# A minibinder interface on dihydroneopterin aldolase

Target, dihydroneopterin aldolase from a Chitinophagaceae bacterium: MMTIALHNVQLRGYHGIHPEELLTGNQFLINCSVDYTTPKRVEHIDETLNYVQLFELIKTRMQTPTPLLEILVQDICGTIFEQFAQATEVRIDIQKLNPLITGFQGTVGIAYTAKRP

Starting binder, 90 residues: MSEVERQLQELGEEARRAGDPTAEIMRRVLTRIRDLFESSSDPDDRELLKRHYRRIKQVYTPDIEAVEDPEARRELNRLLDELKRYAEQQ

Modelled complex:
């Protein structure tokens, strides 16, 4: 079993409900780990998950505004399982870097773990 | 919903459709907000515009600094300065 991970991926998205943040969007910080099955010794690239494909599917889903981050992460995990037959578990967290909360200096986010159904 | 609120929603849809803000998109957003400040006297509408300005300043400042064309970058900063003056008025 191997784990592929994307660390500290920063993408703009328009997820949320507040009018002023929906106009500008938000920066999001994404960490995603995917456990996948491999031969005992990996020798060829087609035995691994494609880092570029994993990033592109996340980037594409981030382009569709979604009111709830919970829905967003569930959809991303579903797409990962659809695209990568070898994937057995996905761990993803998404942080909103500029949350619209008066007096708050920090991020807000959600973490989700999905196992292959 | 006020006419200002409606126009801000329409502007937000335009900005979201563009994705990452180009200098042209940011100029349109800043210009529309300025025009709404100039034509609005209702205190609730002006407070809504002030909230949008504060958010725009927070989020667009690094985007404007990333604009490669110096003339476009200066124009965008000038527009931000105009909005600041409106936001500081009562």
């Amino acid at each position: 079993m191997m784990t592929i991970a994307l660390h500290n991926v920063q993408l703009r998205g328009y997820h949320g409900i507040h009018p002023e943040e929906l106009l500008t969007g938000n920066q999001f910080l994404i960490n995603c780990s995917v456990d996948y099955t491999t031969p005992k010794r990996v020798e060829h690239i087609d035995e691994t998950l494609n880092y570029v494909q994993l990033f592109e599917l996340i980037k594409t889903r981030m382009q569709t505004p979604t009111p709830l981050l919970e829905i967003l992460v569930q959809d991303i995990c579903g797409t990962i399982f659809e695209q990568f037959a070898q994937a057995t578990e996905v761990r993803i967290d998404i942080q909103k870097l500029n949350p619209l909360i008066t007096g708050f200096q920090g991020t807000v986010g959600i973490a989700y773990t999905a196992k292959r159904p | 919903m006020s006419e200002v609120e409606r126009q801000l929603q329409e502007l937000g849809e335009e900005a979201r459709r563009a994705g990452d803000p180009t200098a042209e998109i940011m100029r349109r957003v800043l210009t529309r907000i300025r025009d709404l400040f100039e034509s609005s006297s209702d205190p609730d509408d002006r407070e809504l515009l002030k909230r949008h300005y504060r958010r725009i300043k927070q989020v667009y400042t690094p985007d404007i600094e990333a604009v490669e064309d110096p003339e476009a970058r200066r124009e965008l900063n000038r527009l931000l300065d105009e909005l600041k003056r409106y936001a500081e008025q009562q």

The site centres on a short target helix, P19 to T24, which presents acidic E20 and E21 beside hydrophobic L22 and L23. Target R12 and Y14 form one flank, and N26 and the N98 to L100 loop form another. The binder meets it mainly with helix 1, the following loop and helix 3.

All structures and binding outcomes here are computed predictions, with no assay behind them. Each trial makes substitutions in the template, the best binder so far.

## Helix 1 and the following loop

Trial 1. After L11I+R16K, the binder shows a predicted loss in affinity relative to the template. Binder L11 originally rests on target L23, while R16 lies against target Y14 and L22 and hydrogen-bonds to the L22 backbone. The variant has no reliable pose. Both substitutions look conservative, but isoleucine branches closer to the backbone and lysine lacks arginine's flat guanidinium group, so either may spoil the fit.

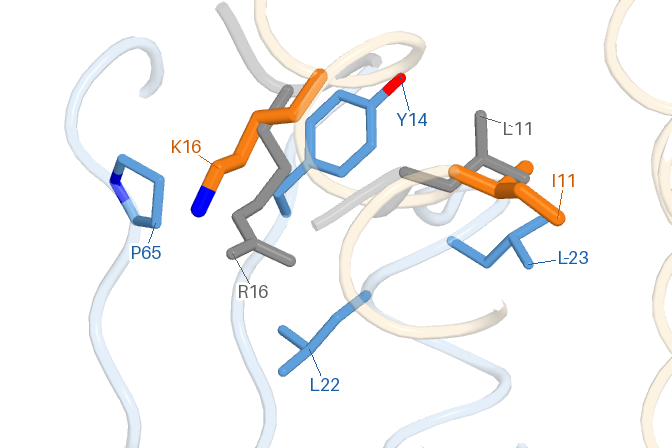
L11I+R16K near target Y14, L22 and L23, with old side chains gray, new ones orange and target residues blue. These views use one predicted model apiece and draw its polar contacts as dashes; a bond that most other predictions lack is treated as absent in the text.

Trial 2. In the G12D+R16E variant, predicted recognition of the target is far poorer. Binder G12 only grazes target L22 and L23, next to the firmer contacts of R16, and the variant cannot be placed with confidence. Two new carboxylates facing an already acidic helix, or simply the loss of the arginine, could explain this.

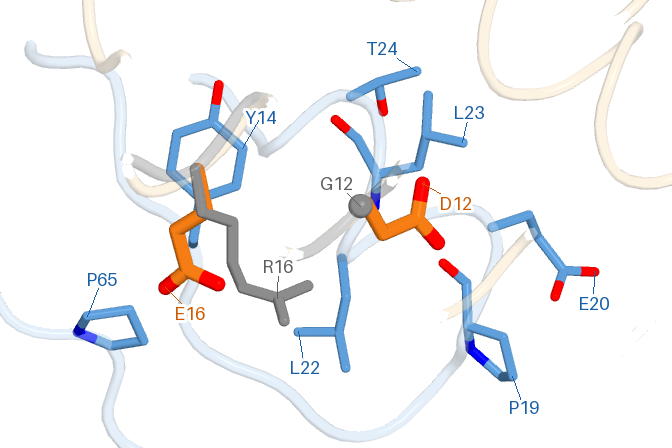
G12D+R16E laid onto the template's pose, near target Y14, E20, L22 and L23.

Trial 3. Under L11P+G19W, modelled binding is far worse. The substitutions replace the leucine touching target L23 and the loop glycine whose backbone hydrogen-bonds to target Y14, and no dependable complex emerges. Proline probably disturbs helix 1, and tryptophan may not accept the loop shape that glycine allows.

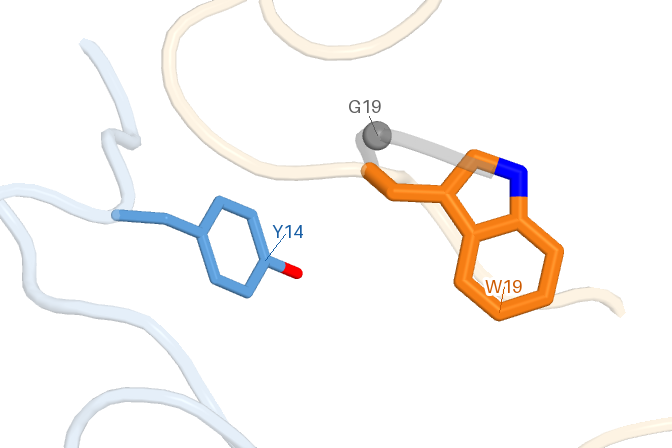
G19W superimposed on the template's pose, beside target Y14.

Trial 4. After A15G+P21I, affinity is expected to fall. Binder I21 meets target R12 as the proline does, but G15 gives up alanine's light touch on target Y14 and L23. The hydrogen bond from binder G19 to target Y14 disappears, and binder R55 trades contacts with target E21 and N26 for packing on T24. Adding glycine and removing proline may both loosen this end of the binder.

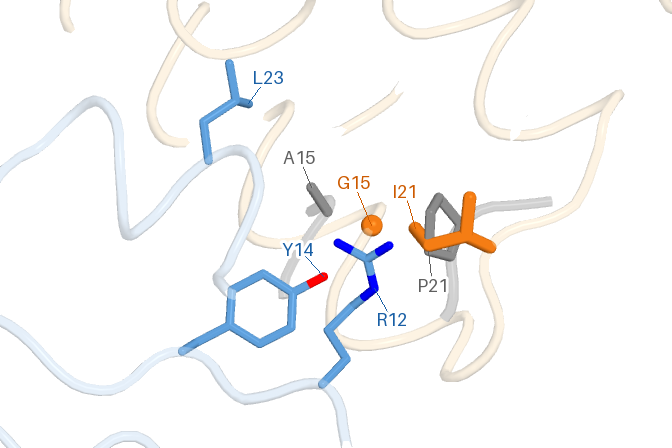
A15G+P21I with target R12, Y14 and L23.

## Helix 3 and the flanking salt bridges

Trial 5. In the R55Y+Y60W variant, computed recognition is better, and this becomes the template. Binder Y55 keeps the arginine's packing against target E20 and E21 and its hydrogen bonds to N26 and the N98 backbone. It drops the bonds to target T24 and G25 but lies against T24 and L100. Binder W60 retains contact with target T24, reaches L23 and hydrogen-bonds to the T24 backbone, while binder V59 gains target N98. Both rings plausibly help by combining broad surface with a polar group, though their contributions cannot be separated.

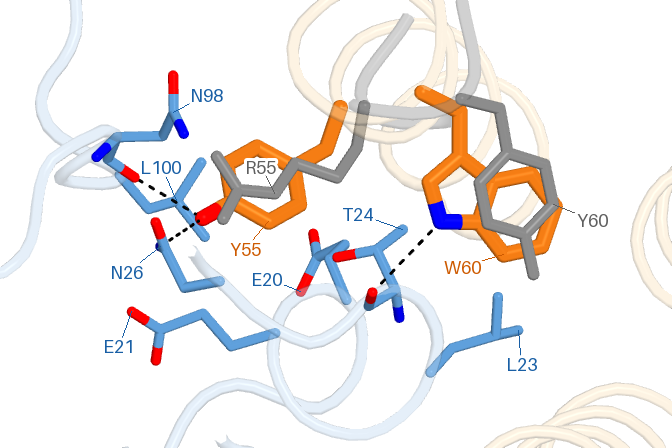
R55Y+Y60W with target E20, E21, L23, T24, N26, N98 and L100.

Trial 6. Under D20W+R51H, predicted binding is far worse. Two salt bridges are removed together, from D20 in the binder loop to target R12 and from R51 in helix 3 to target E20. The new pose is uncertain, perhaps because neither tryptophan nor a mostly neutral histidine can supply the matching charge.

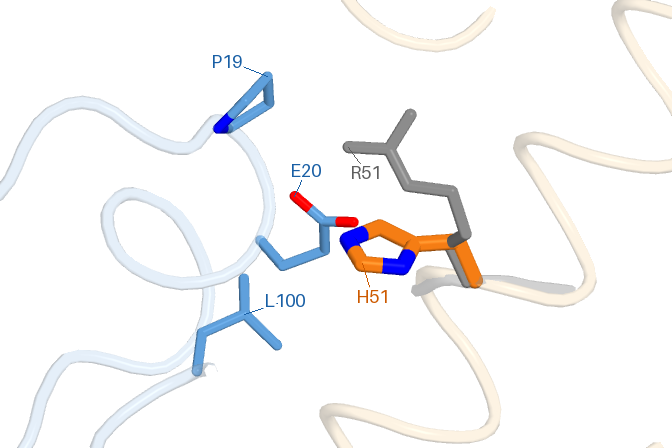
R51H laid onto the template's pose, near target P19, E20 and L100.

Trial 7. After I56F+D63E, the binder shows a large computed loss in affinity. In the template, binder I56 sits against target L23 and T24, and D63 pairs with target R12. The variant finds no convincing placement. Phenylalanine may crowd the centre of the interface, although the longer glutamate could also misplace its charge.

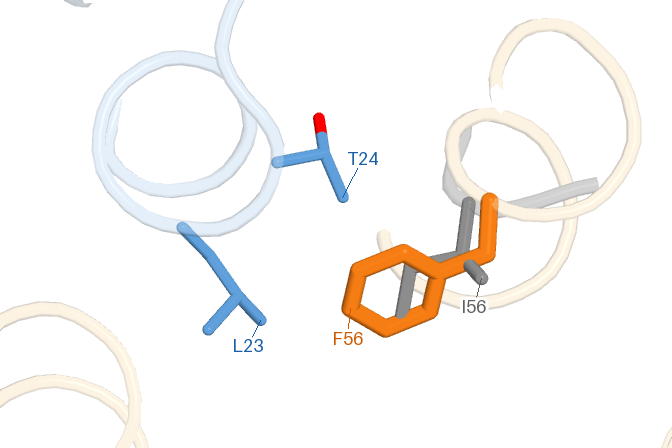
I56F beside target L23 and T24.

## The surfaces around target L23

Trial 8. In the L8F+A15F variant, modelled recognition is much poorer. Both helix 1 positions originally just brush target L23, with A15 also near target Y14. With two phenylalanines the complex is no longer well defined, suggesting that a light contact need not mean room for a ring.

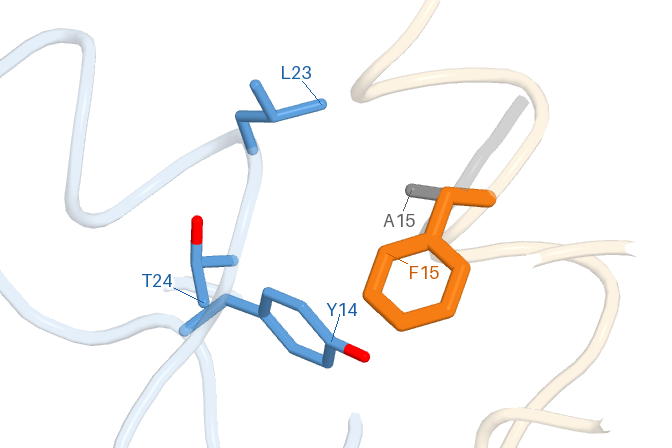
A15F with target Y14, L23 and T24.

Trial 9. Under L8F+Y55Q, predicted binding is essentially unaffected, and the template stays. Binder F8 touches target L23 as lightly as leucine does. Q55 loses the ring's packing on target E21 and L100 but hydrogen-bonds to T24, N26 and the G25 backbone. Binder H52 and Q58 gain contacts while I56 and W60 lose some, so the changes may cancel. Because L8F is tolerated here, A15F is the likelier problem in trial 8.

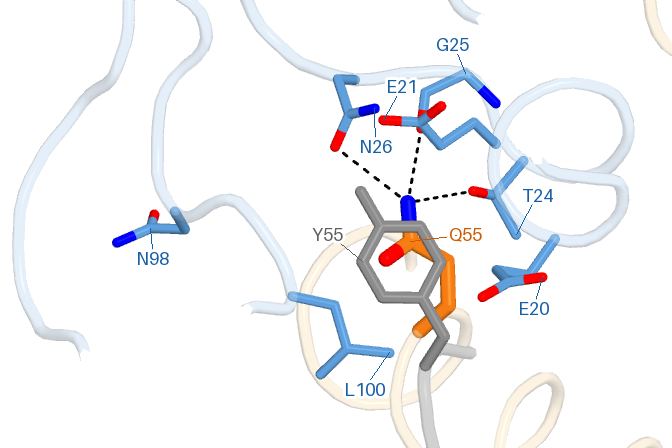
Y55Q with target E20, E21, T24, G25, N26, N98 and L100.

Trial 10. After H52L+W60I, affinity is expected to drop sharply. Binder H52 normally leans on target E20, while W60 covers target L23 and T24 and bonds to the T24 backbone. The variant's position is unresolved. Neither aliphatic side chain can form a hydrogen bond, which may make them poor partners for this partly polar surface.

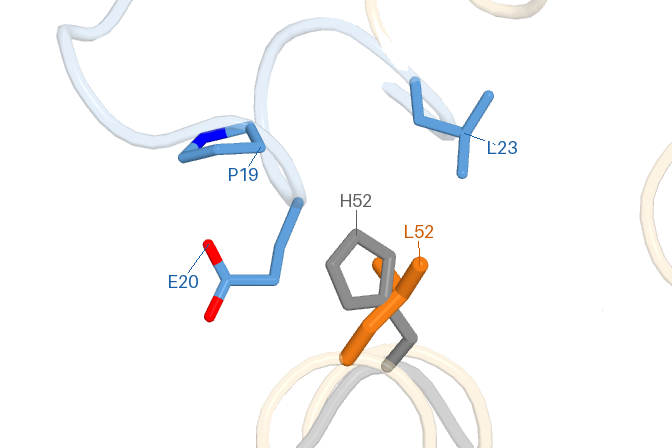
H52L near target P19, E20 and L23.

Trial 11. In the A15S+D44R variant, predicted recognition is better, and both substitutions enter the template. Where alanine makes only glancing contact, binder S15 hydrogen-bonds to the backbone of target L23 with little added bulk. Position 44, in helix 3, has no persistent target contact before or after. The serine is the more direct explanation, but a longer-range effect of the charge reversal remains possible.

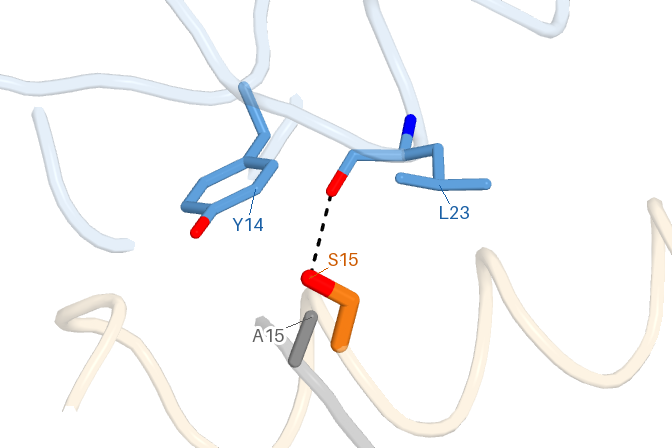
A15S beside target Y14 and L23.

Trial 12. Under L11F+G12N, computed binding is far worse. Binder F11 still meets target L23, N12 adds packing on target L22 and L23 and a bond to the L23 backbone, and the S15 backbone gains a bond to target Y14. Against this, binder R16 leaves target L22 and W60 leaves target L23. These mixed changes do not explain so large a decline.

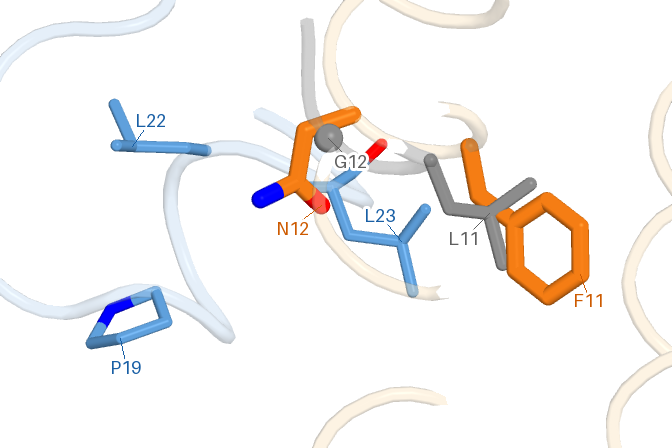
L11F+G12N with target P19, L22 and L23.

## The loop at target R12 and the helix 3 face

Trial 13. After S15W+D20Q, the binder shows a large predicted loss in affinity. Binder W15 loses the hydrogen bond to target L23 and only skims Y14, while Q20 reduces the salt bridge with target R12 to a faint contact. Binder R51 gains packing on target E20, but I56 and W60 both come away from target L23. As in trial 8, a bulky residue at position 15 may hold the surfaces apart.

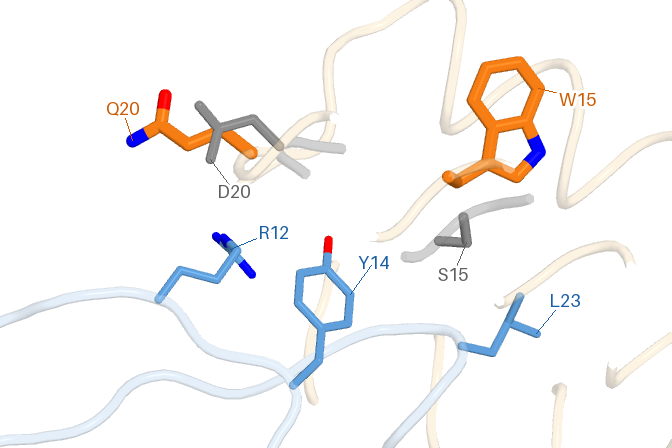
S15W+D20Q with target R12, Y14 and L23.

Trial 14. In the D20L+Y55L variant, modelled recognition is far poorer. Leucine can reproduce neither the salt bridge from binder D20 to target R12 nor the hydrogen bonds from Y55 to target N26 and N98. No trustworthy pose remains, and either polar loss could be responsible.

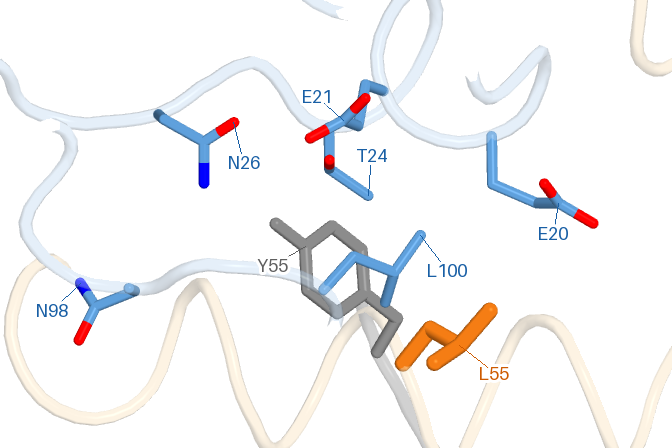
Y55L with target E20, E21, T24, N26, N98 and L100.

Trial 15. Under G19M+P21A, binding is predicted to be much worse. In the template, the G19 backbone bonds to target Y14 and P21 rests on target R12, whereas the variant's contacts cannot be assigned. Glycine permits unusual backbone angles and proline restricts them, so replacing both probably reshapes the loop.

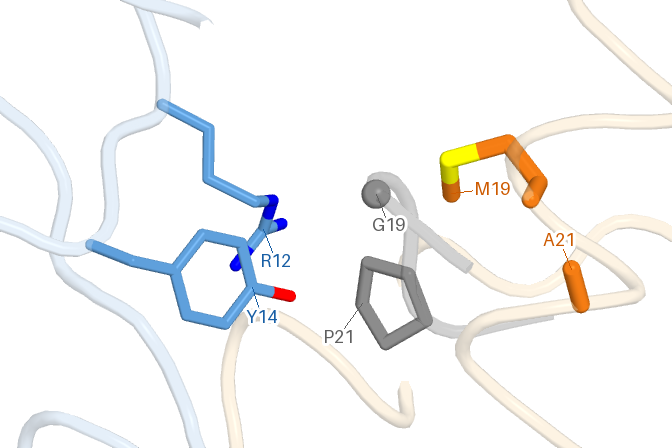
G19M+P21A overlaid on the template's pose, with target R12 and Y14.

Trial 16. After R51A+I56Y, computed affinity falls steeply. Alanine removes the salt bridge to target E20, tyrosine puts a large ring where isoleucine fits against target L23 and T24, and the binder has no clear placement. This echoes trials 6 and 7, though neither position is ever changed alone.

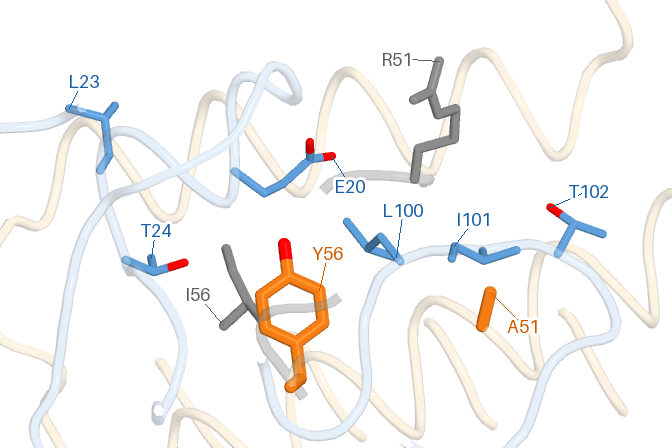
R51A+I56Y with target E20, L23, T24 and L100.

## Binder position 12 and the target helix

Trial 17. In the G12K+L30M variant, predicted recognition is better, and it becomes the template. Binder K12 turns glycine's marginal contact into packing along target L22 and L23, and hydrogen-bonds to the target P19 backbone. Position 30, in helix 2, makes no lasting target contact as either residue, so lysine's long stem and charged tip are the likelier cause. Binder S15, R51 and H52 also gain contacts, while R16 leaves target L22 and Y55 loses its bonds to target N26 and N98.

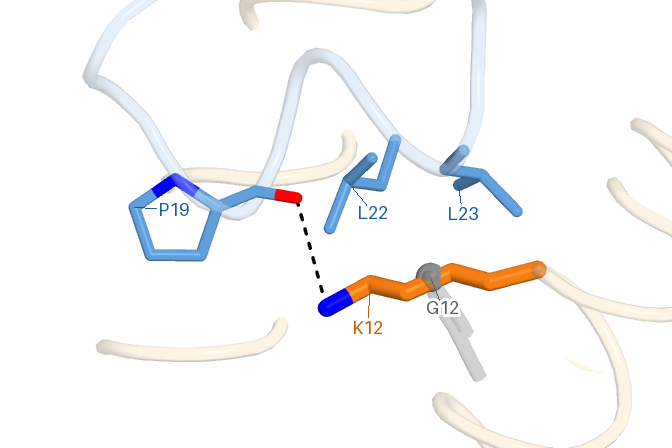
G12K with target P19, L22 and L23.

Trial 18. Under K12E+I56V, modelled binding is far worse. Binder E12 still lies along target L22 and L23 but cannot donate the hydrogen bond to P19, and the shorter V56 scarcely reaches target L23. A regained salt bridge from binder D20 to target R12 does not compensate. Negative charge near the acidic helix and thinner central packing may both contribute.

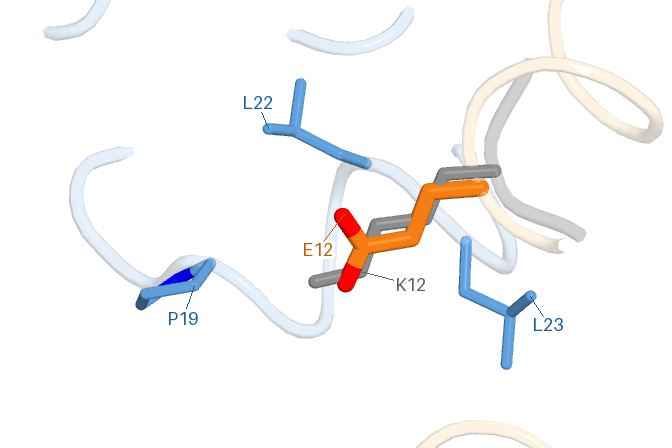
K12E with target P19, L22 and L23.

Trial 19. After K12I+Y55Q, a large loss in affinity is predicted. Binder I12 touches target P19, L22 and L23 without lysine's hydrogen bond. In this template, Y55 bonds to target H18 and rests against H18, E20, E21 and L100, whereas Q55 exchanges H18 and L100 for target T24 and N26. Binder Q58 also loses its bond to target P99 and packing on L100, and the S15 backbone loses its bond to target Y14. The tolerance of Y55Q in trial 9 points toward K12I, but the tyrosine's altered contacts may make it more important here.

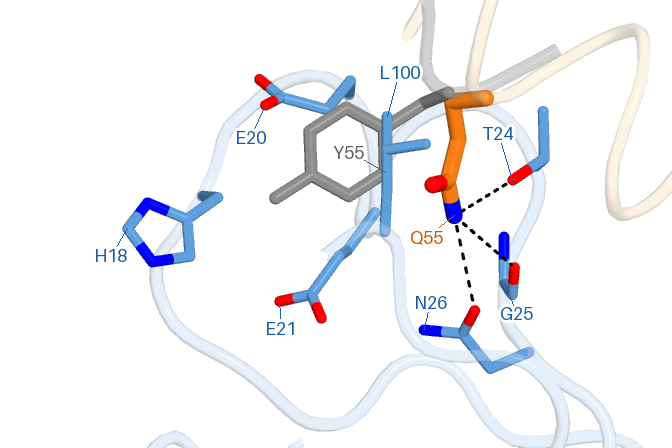
Y55Q with target H18, E20, E21, T24, N26 and L100.

## The whole interface

The best design comes from trial 17 and carries G12K+A15S+L30M+D44R+R55Y+Y60W. It has a confidently modelled interface and is predicted to bind far better than the starting binder.

Final binder: MSEVERQLQELKEESRRAGDPTAEIMRRVMTRIRDLFESSSDPRDRELLKRHYRYIKQVWTPDIEAVEDPEARRELNRLLDELKRYAEQQ

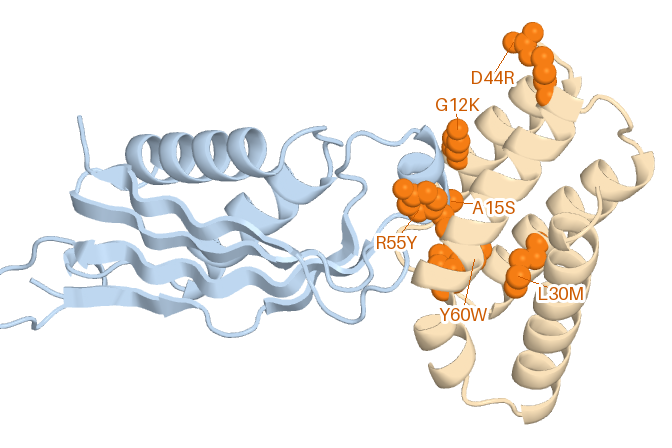
The final complex, with the target pale blue, the binder pale orange and side chains that differ from the start as orange spheres.

The predictions favor a binder that surrounds target L23 and T24 while hydrogen-bonding to the backbone of the same short helix. On helix 1, that means a long, positive donor such as K12 and a small hydroxyl such as S15, with L11 and R16 retained. Binder V29 and I56 supply compact hydrophobic surface against target L23, alongside H52. Helix 3 fares best with aromatics that can hydrogen-bond, Y55 and W60, while Q58 and V59 meet the target's N98 loop.

At the edges, the predictions favor binder R51 opposite target E20, binder D63 opposite target R12, and an unchanged G19, D20 and P21 loop, even though the D20 salt bridge is absent from the final model. They disfavor large rings at binder positions 15 and 56, acids at 12 and 16, proline within helix 1, and aliphatic replacements for the polar contacts. Because every trial pairs two substitutions, these single-position preferences remain inferences.